Engineer: The target is dihydroneopterin aldolase from Chitinophagaceae, with this sequence: MEAVMQIELQKIRLYGYHGFDAGEEIVGGEYEVNILTSYIPVDIVINKIEETIDYTVLLEVVKQRMERPTLLLETLATEIASEIIAKFSIVTAVEISIYKLHPPIENFQGSVGVTYKVKR

The starting minibinder is: MKLLTAEEEKRAINMIKKYPKESLKRPLEFHYEKEKAYKEEGMEGSEEYRLTQQAIRILEEVIAQ

Co-folded model of the target and the binder:
Amino acid sequence: MEAVMQIELQKIRLYGYHGFDAGEEIVGGEYEVNILTSYIPVDIVINKIEETIDYTVLLEVVKQRMERPTLLLETLATEIASEIIAKFSIVTAVEISIYKLHPPIENFQGSVGVTYKVKR
Amino acid sequence: MKLLTAEEEKRAINMIKKYPKESLKRPLEFHYEKEKAYKEEGMEGSEEYRLTQQAIRILEEVIAQ
């Protein structure tokens, strides 16, 4: 039997002062973060927290890093993914997306963002 | 971030008024919520509170134009 377990945090809404534009450093903006982590379960029955990935720890990693103003979303994505890999030896893959929900782009009615995927 | 001088604030207003007004709605709401939270916690003398008030002032000025 071949199995992969995925632990997901979707649509994490956070406020931050990230960006290349000096105006964004002053007034900030709203971000959406999505995280998917993968591991190979050691047993069909999972009964203990150490046999899985604690999503409250995942959330704290995201919150802590997003509190530090950062020039590039790529930097946020790679650093968050790296910290998750370092904290959880069982993690085999991380996918993270970070969206700036109200980008200061003239005549634009959408979001901009990055997606970073890494495998162990 | 540090508090902006009056001159720096004027430059910030000129920069930010180029933003689509729709993109400023959530920042203004967020800073009102933040200001209210600081008042409830008795933090009106803090630098964090002054920064929040400055952001509100800038956002209100831009939106009013």

Analyst: All structures and binding effects here are predictions, not measurements, and may be mistaken.

Engineer: The first round puts arginine in place of the binder's Pro27 and glutamate in place of Ala55. Pro27, in helix 2, grazes the target's Tyr15, Val27 and Gly28, while Ala55, in helix 3, grazes its Ile26. What happens?

Analyst: The pair is inferior by the score, so the starting design remains the template. The arginine hydrogen-bonds to the target's backbone at Gly28 and His102, and the glutamate makes only glancing contact. Binder Arg26 loses its salt bridge to target Glu30, which may matter, but neither edit can be blamed alone.

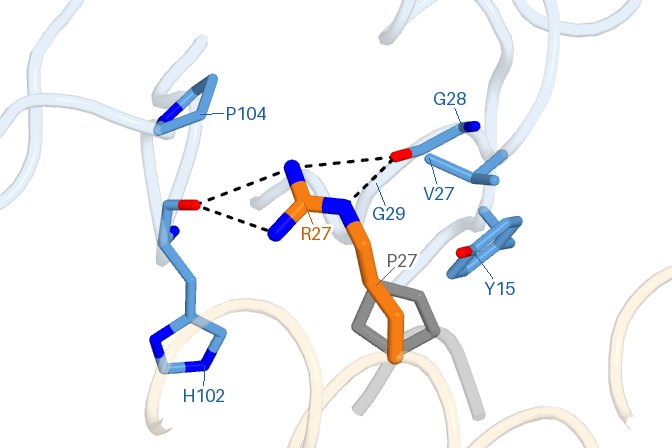
Arginine in place of Pro27 near target Val27, Gly28 and His102, with the old side chain gray, the new one orange and target residues blue. Dashes in these pictures mark polar contacts in a single prediction; some don't hold up in repeat predictions, and the text doesn't count them.

Engineer: What about methionine in place of Phe30, which rests against the target's Tyr15 from helix 2?

Analyst: That is predicted to be very damaging. Methionine still reaches that tyrosine, but a flexible chain probably replaces a flat aromatic face poorly.

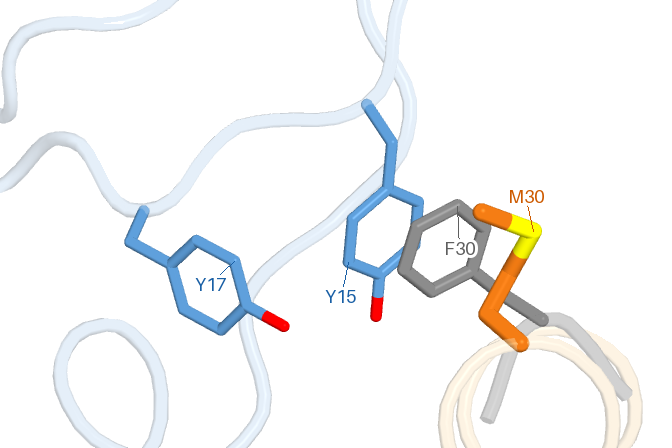
Methionine in place of Phe30, with target Tyr15 and Tyr17.

Engineer: The binder's loop residue Tyr19 hydrogen-bonds to the target's Asp21 and Glu24 backbone, and lies against its Gly23 and Pro104. How does lysine do there?

Analyst: It is inferior by the score. The binder shifts, and lysine touches only target Val27. Its charge apparently cannot substitute for the ring and hydroxyl.

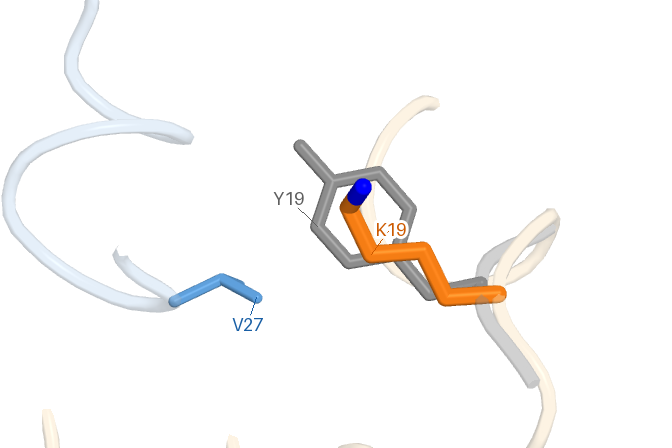
Lysine in place of Tyr19 near target Val27, with the old binder laid onto the new pose.

Engineer: And isoleucine in place of Phe30, the ring beside target Tyr15?

Analyst: The prediction is that it is damaging, though less so than methionine. Contact with the tyrosine survives, suggesting that hydrophobic character alone is not enough.

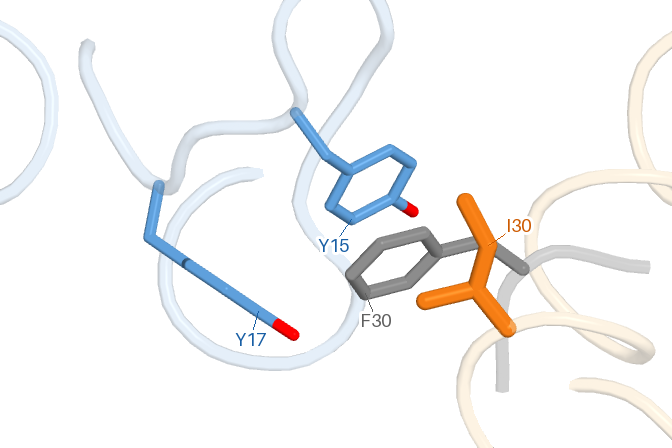
Isoleucine in place of Phe30, with target Tyr15 and Tyr17.

Engineer: Suppose tryptophan goes in place of Pro27, which only brushes target Tyr15, Val27 and Gly28.

Analyst: By the score, it is inferior. Tryptophan makes broad contact and hydrogen-bonds to target Glu30, but the binder moves, and helix 1 loses contact with the target's Ala22 and Gly23. The bulk probably costs more elsewhere than it gains locally.

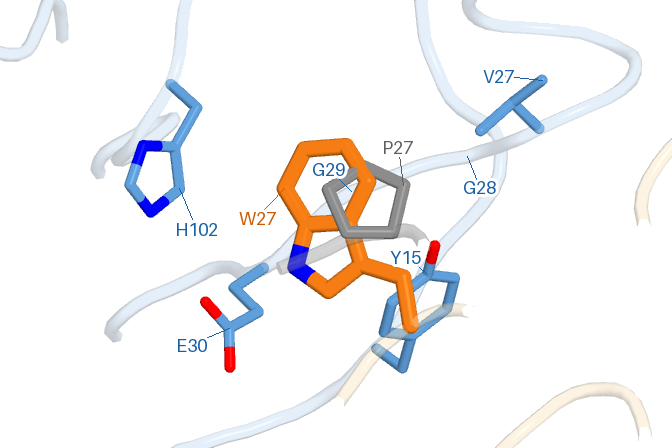
Tryptophan in place of Pro27, with target Tyr15, Val27, Glu30 and His102.

Engineer: What does lysine do in place of Ala55, which hardly reaches target Ile26?

Analyst: It is predicted to be advantageous, and this design becomes the template. Lysine lies against that isoleucine, probably because its long hydrocarbon stem spans a gap that alanine leaves. Its positive charge may also suit this acidic stretch of the target, though no salt bridge appears.

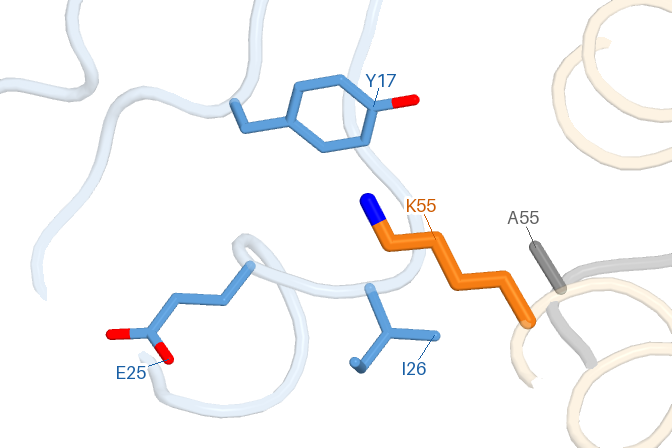
Lysine in place of Ala55, with target Tyr17, Glu25 and Ile26.

Engineer: In this template, Pro27 sits against target Val27. What about glutamine in its place?

Analyst: Glutamine is far inferior by the score. No reliable binding arrangement emerges, so there are no contacts to explain the result.

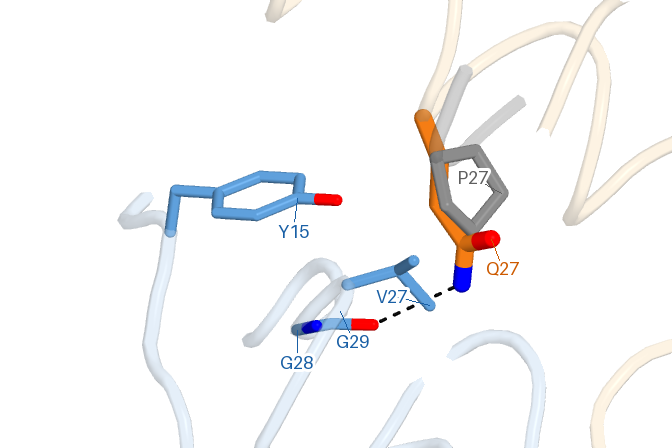
Glutamine in place of Pro27, with target Tyr15, Val27, Gly28 and Gly29.

Engineer: Take phenylalanine in place of both Tyr19 and His31. Tyr19 has its hydrogen bonds to target Asp21 and Glu24. His31, in helix 2, touches target Tyr15 and hydrogen-bonds to target Tyr17.

Analyst: Together they are predicted to be severely damaging. The binder shifts, leaving Phe19 on target Val27 and Phe31 on target Tyr17 and Ile26. Neither side chain can make the old hydrogen bonds, a plausible cause, although the two effects cannot be separated.

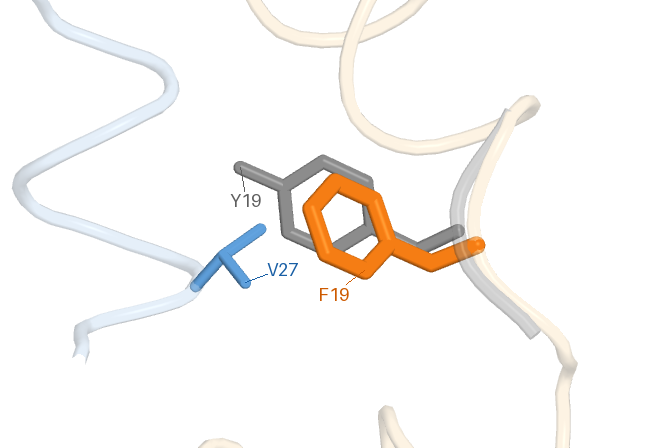
Phenylalanine in place of Tyr19 near target Val27, with the old binder laid onto the new pose.

Engineer: How about glutamine alone in place of Tyr19, which both hydrogen-bonds and contacts target Asp21, Gly23, Val27 and Pro104?

Analyst: That is much inferior by the score. The binder shifts again, and glutamine just skims target Val27. Polarity alone seems insufficient, and the site probably needs tyrosine's ring to position the hydrogen-bonding group.

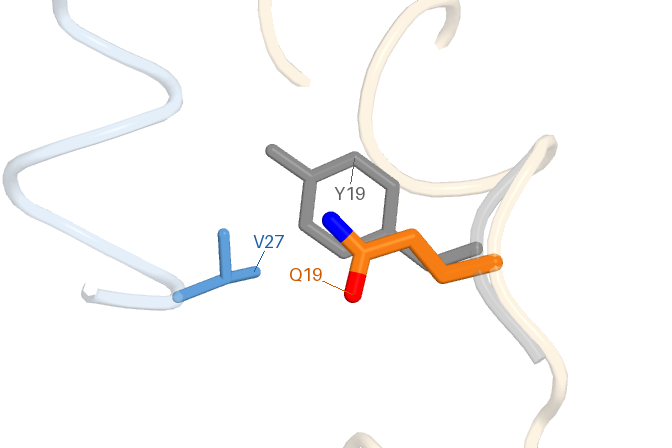
Glutamine in place of Tyr19 near target Val27, with the old binder laid onto the new pose.

Engineer: What if alanine goes in place of Phe30, against target Tyr15?

Analyst: It is predicted to be damaging, although the tyrosine contact persists. All three substitutes lack an aromatic ring, the likely common problem. The contacts do not explain why methionine fares worst.

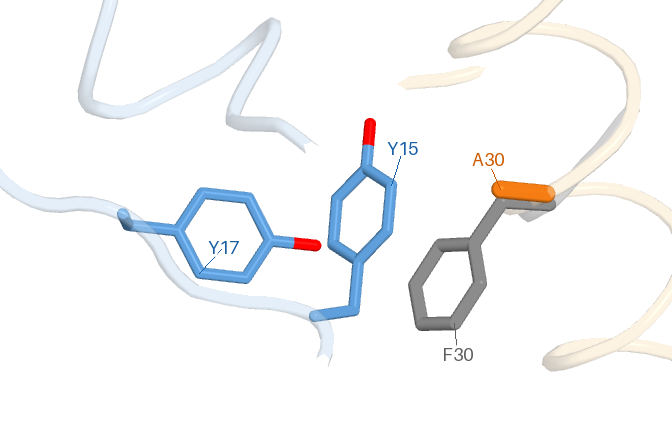
Alanine in place of Phe30, with target Tyr15 and Tyr17.

Engineer: Leu4, in the binder's opening loop, leans on target Ile26. What about phenylalanine in its place?

Analyst: Phenylalanine is superior by the score and joins Lys55 in the template. It touches target Glu25 as well as Ile26, and binder Ala12 now meets that isoleucine too. The broader ring probably covers this part of the target's helix more fully.

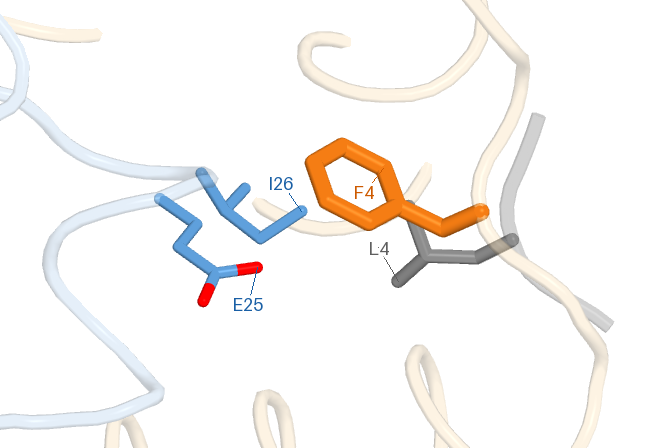
Phenylalanine in place of Leu4, with target Glu25 and Ile26.

Engineer: And phenylalanine in place of Ser23, which sits in helix 2 against target Pro104?

Analyst: The predicted effect is highly damaging. The binder moves, and the ring finds no lasting contact with the target. There may be room only for a small residue.

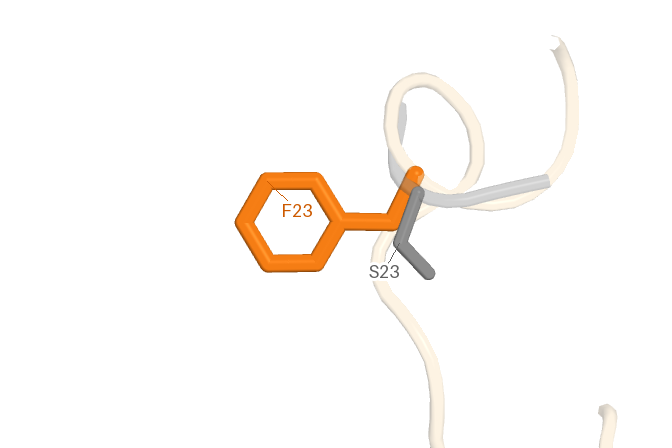
Phenylalanine in place of Ser23, with the old binder laid onto the new pose and no target residue close enough to draw.

Engineer: Arg26, in helix 2, forms a salt bridge with target Glu30 and touches target His102. How does asparagine fare in its place?

Analyst: It comes out inferior by the score. Asparagine holds neither contact, presumably because it is too short and has no positive charge.

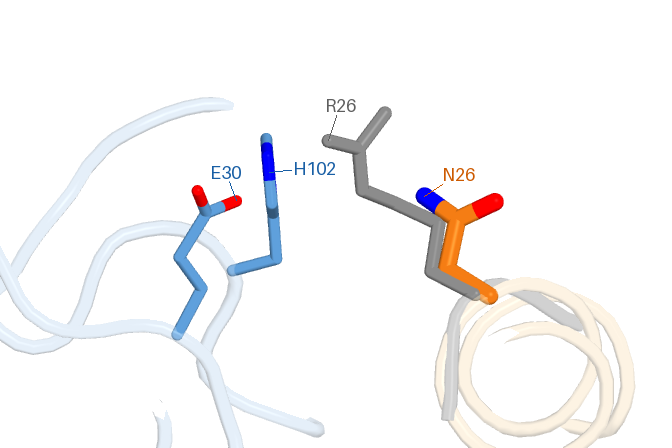
Asparagine in place of Arg26, with target Glu30 and His102.

Engineer: Consider phenylalanine in place of Pro27, the neighbor of target Val27.

Analyst: This is predicted to be damaging. The ring also reaches target Tyr15, Gly29 and His102, but the binder shifts and its Phe4 loses target Glu25. Every replacement here is larger than proline, whose compact, rigid shape may be what lets the binder settle.

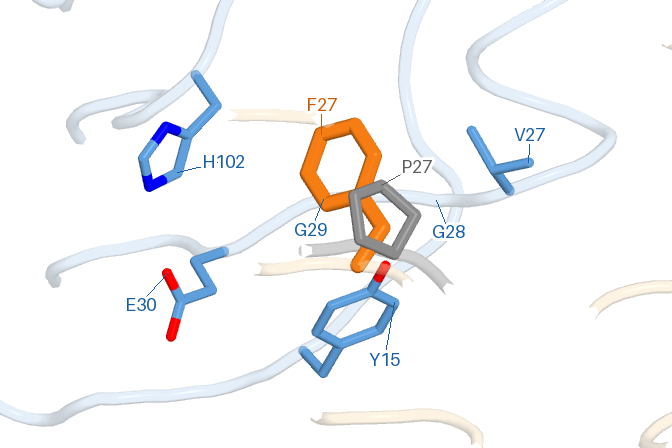
Phenylalanine in place of Pro27, with target Tyr15, Val27, Gly29 and His102.

Engineer: In helix 1, take proline in place of Ala12 and tyrosine in place of Met15. Ala12 touches target Ile26, and Met15 touches target Asp21.

Analyst: The combination is superior by the score, so both edits enter the template. The new tyrosine covers target Asp21 and Ala22, and binder Arg11 also meets that alanine. The proline only brushes the target's helix. Wider coverage may explain the gain, but neither edit can be credited separately.

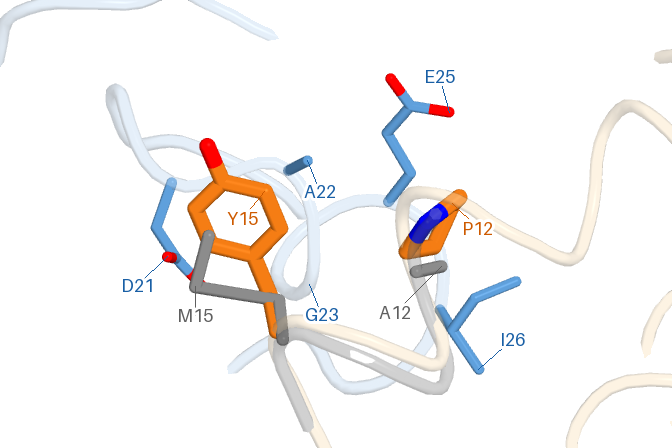
Proline in place of Ala12 and tyrosine in place of Met15, with target Asp21, Ala22, Gly23, Glu25 and Ile26.

Engineer: What about valine in place of Ser23, next to target Pro104?

Analyst: Valine is far inferior by the score. Like phenylalanine, it keeps no stable target contact, and the binder shifts. Either extra bulk or the loss of serine's hydroxyl could account for both results.

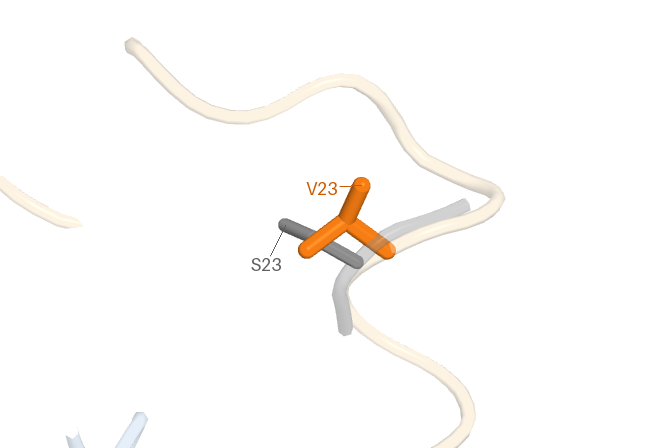
Valine in place of Ser23, with the old binder laid onto the new pose and no target residue close enough to draw.

Engineer: Lys55 now lies against target Tyr17 and Ile26. What does alanine do in its place?

Analyst: The reversal is predicted to be strongly damaging, so lysine stays. Alanine scarcely reaches target Ile26, and binder Tyr19 and Leu24 lose target Val27. This supports the idea that lysine's reach helps seat the binder.

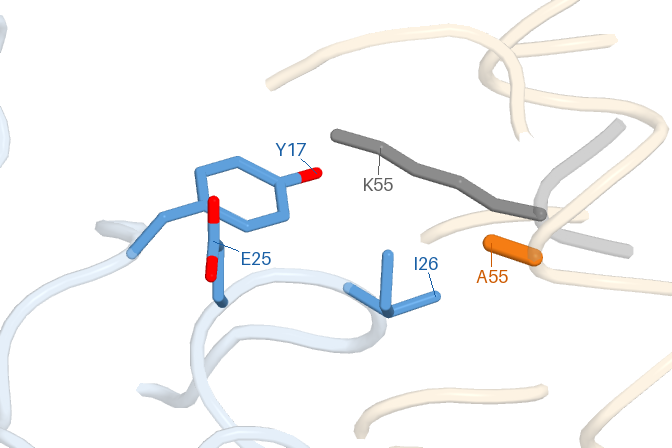
Alanine in place of Lys55, with target Tyr17, Glu25 and Ile26.

Engineer: Which design is best overall?

Analyst: The one carrying Phe4, Pro12, Tyr15 and Lys55. It is far superior to the start by the score, and its interface is predicted with confidence. Its sequence is: MKLFTAEEEKRPINYIKKYPKESLKRPLEFHYEKEKAYKEEGMEGSEEYRLTQQKIRILEEVIAQ

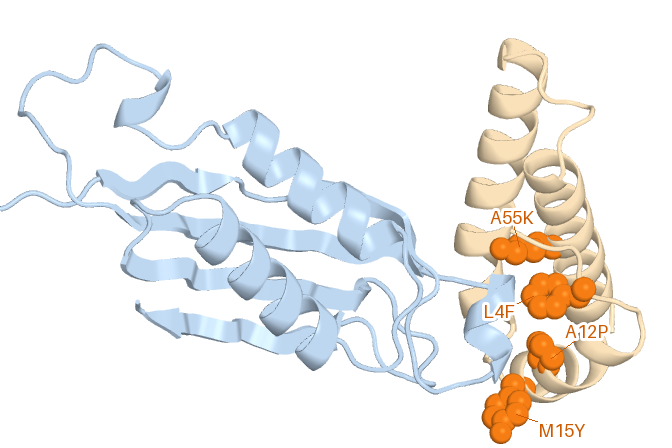
The final complex, with the target pale blue, the binder pale orange and side chains that differ from the start as orange spheres.

Engineer: So what does this target want from a binder?

Analyst: The predictions favor covering the target's helix from Ala22 to Val27, especially Ile26, with an aromatic ring at binder position 4 and a long lysine at 55. The binder's Pro12 and Tyr15 are favored there as a pair. They also favor tyrosine at binder position 19 for packing and a hydrogen bond to target Asp21, arginine at 26 for target Glu30, and phenylalanine at 30 against target Tyr15. Binder His31 hydrogen-bonds to target Tyr17, though its value is not isolated.

The predictions argue against removing those rings, shortening the binder's Arg26 or Lys55, or enlarging its Ser23 or Pro27. At position 27 especially, extra contacts tend to come at the expense of the wider interface.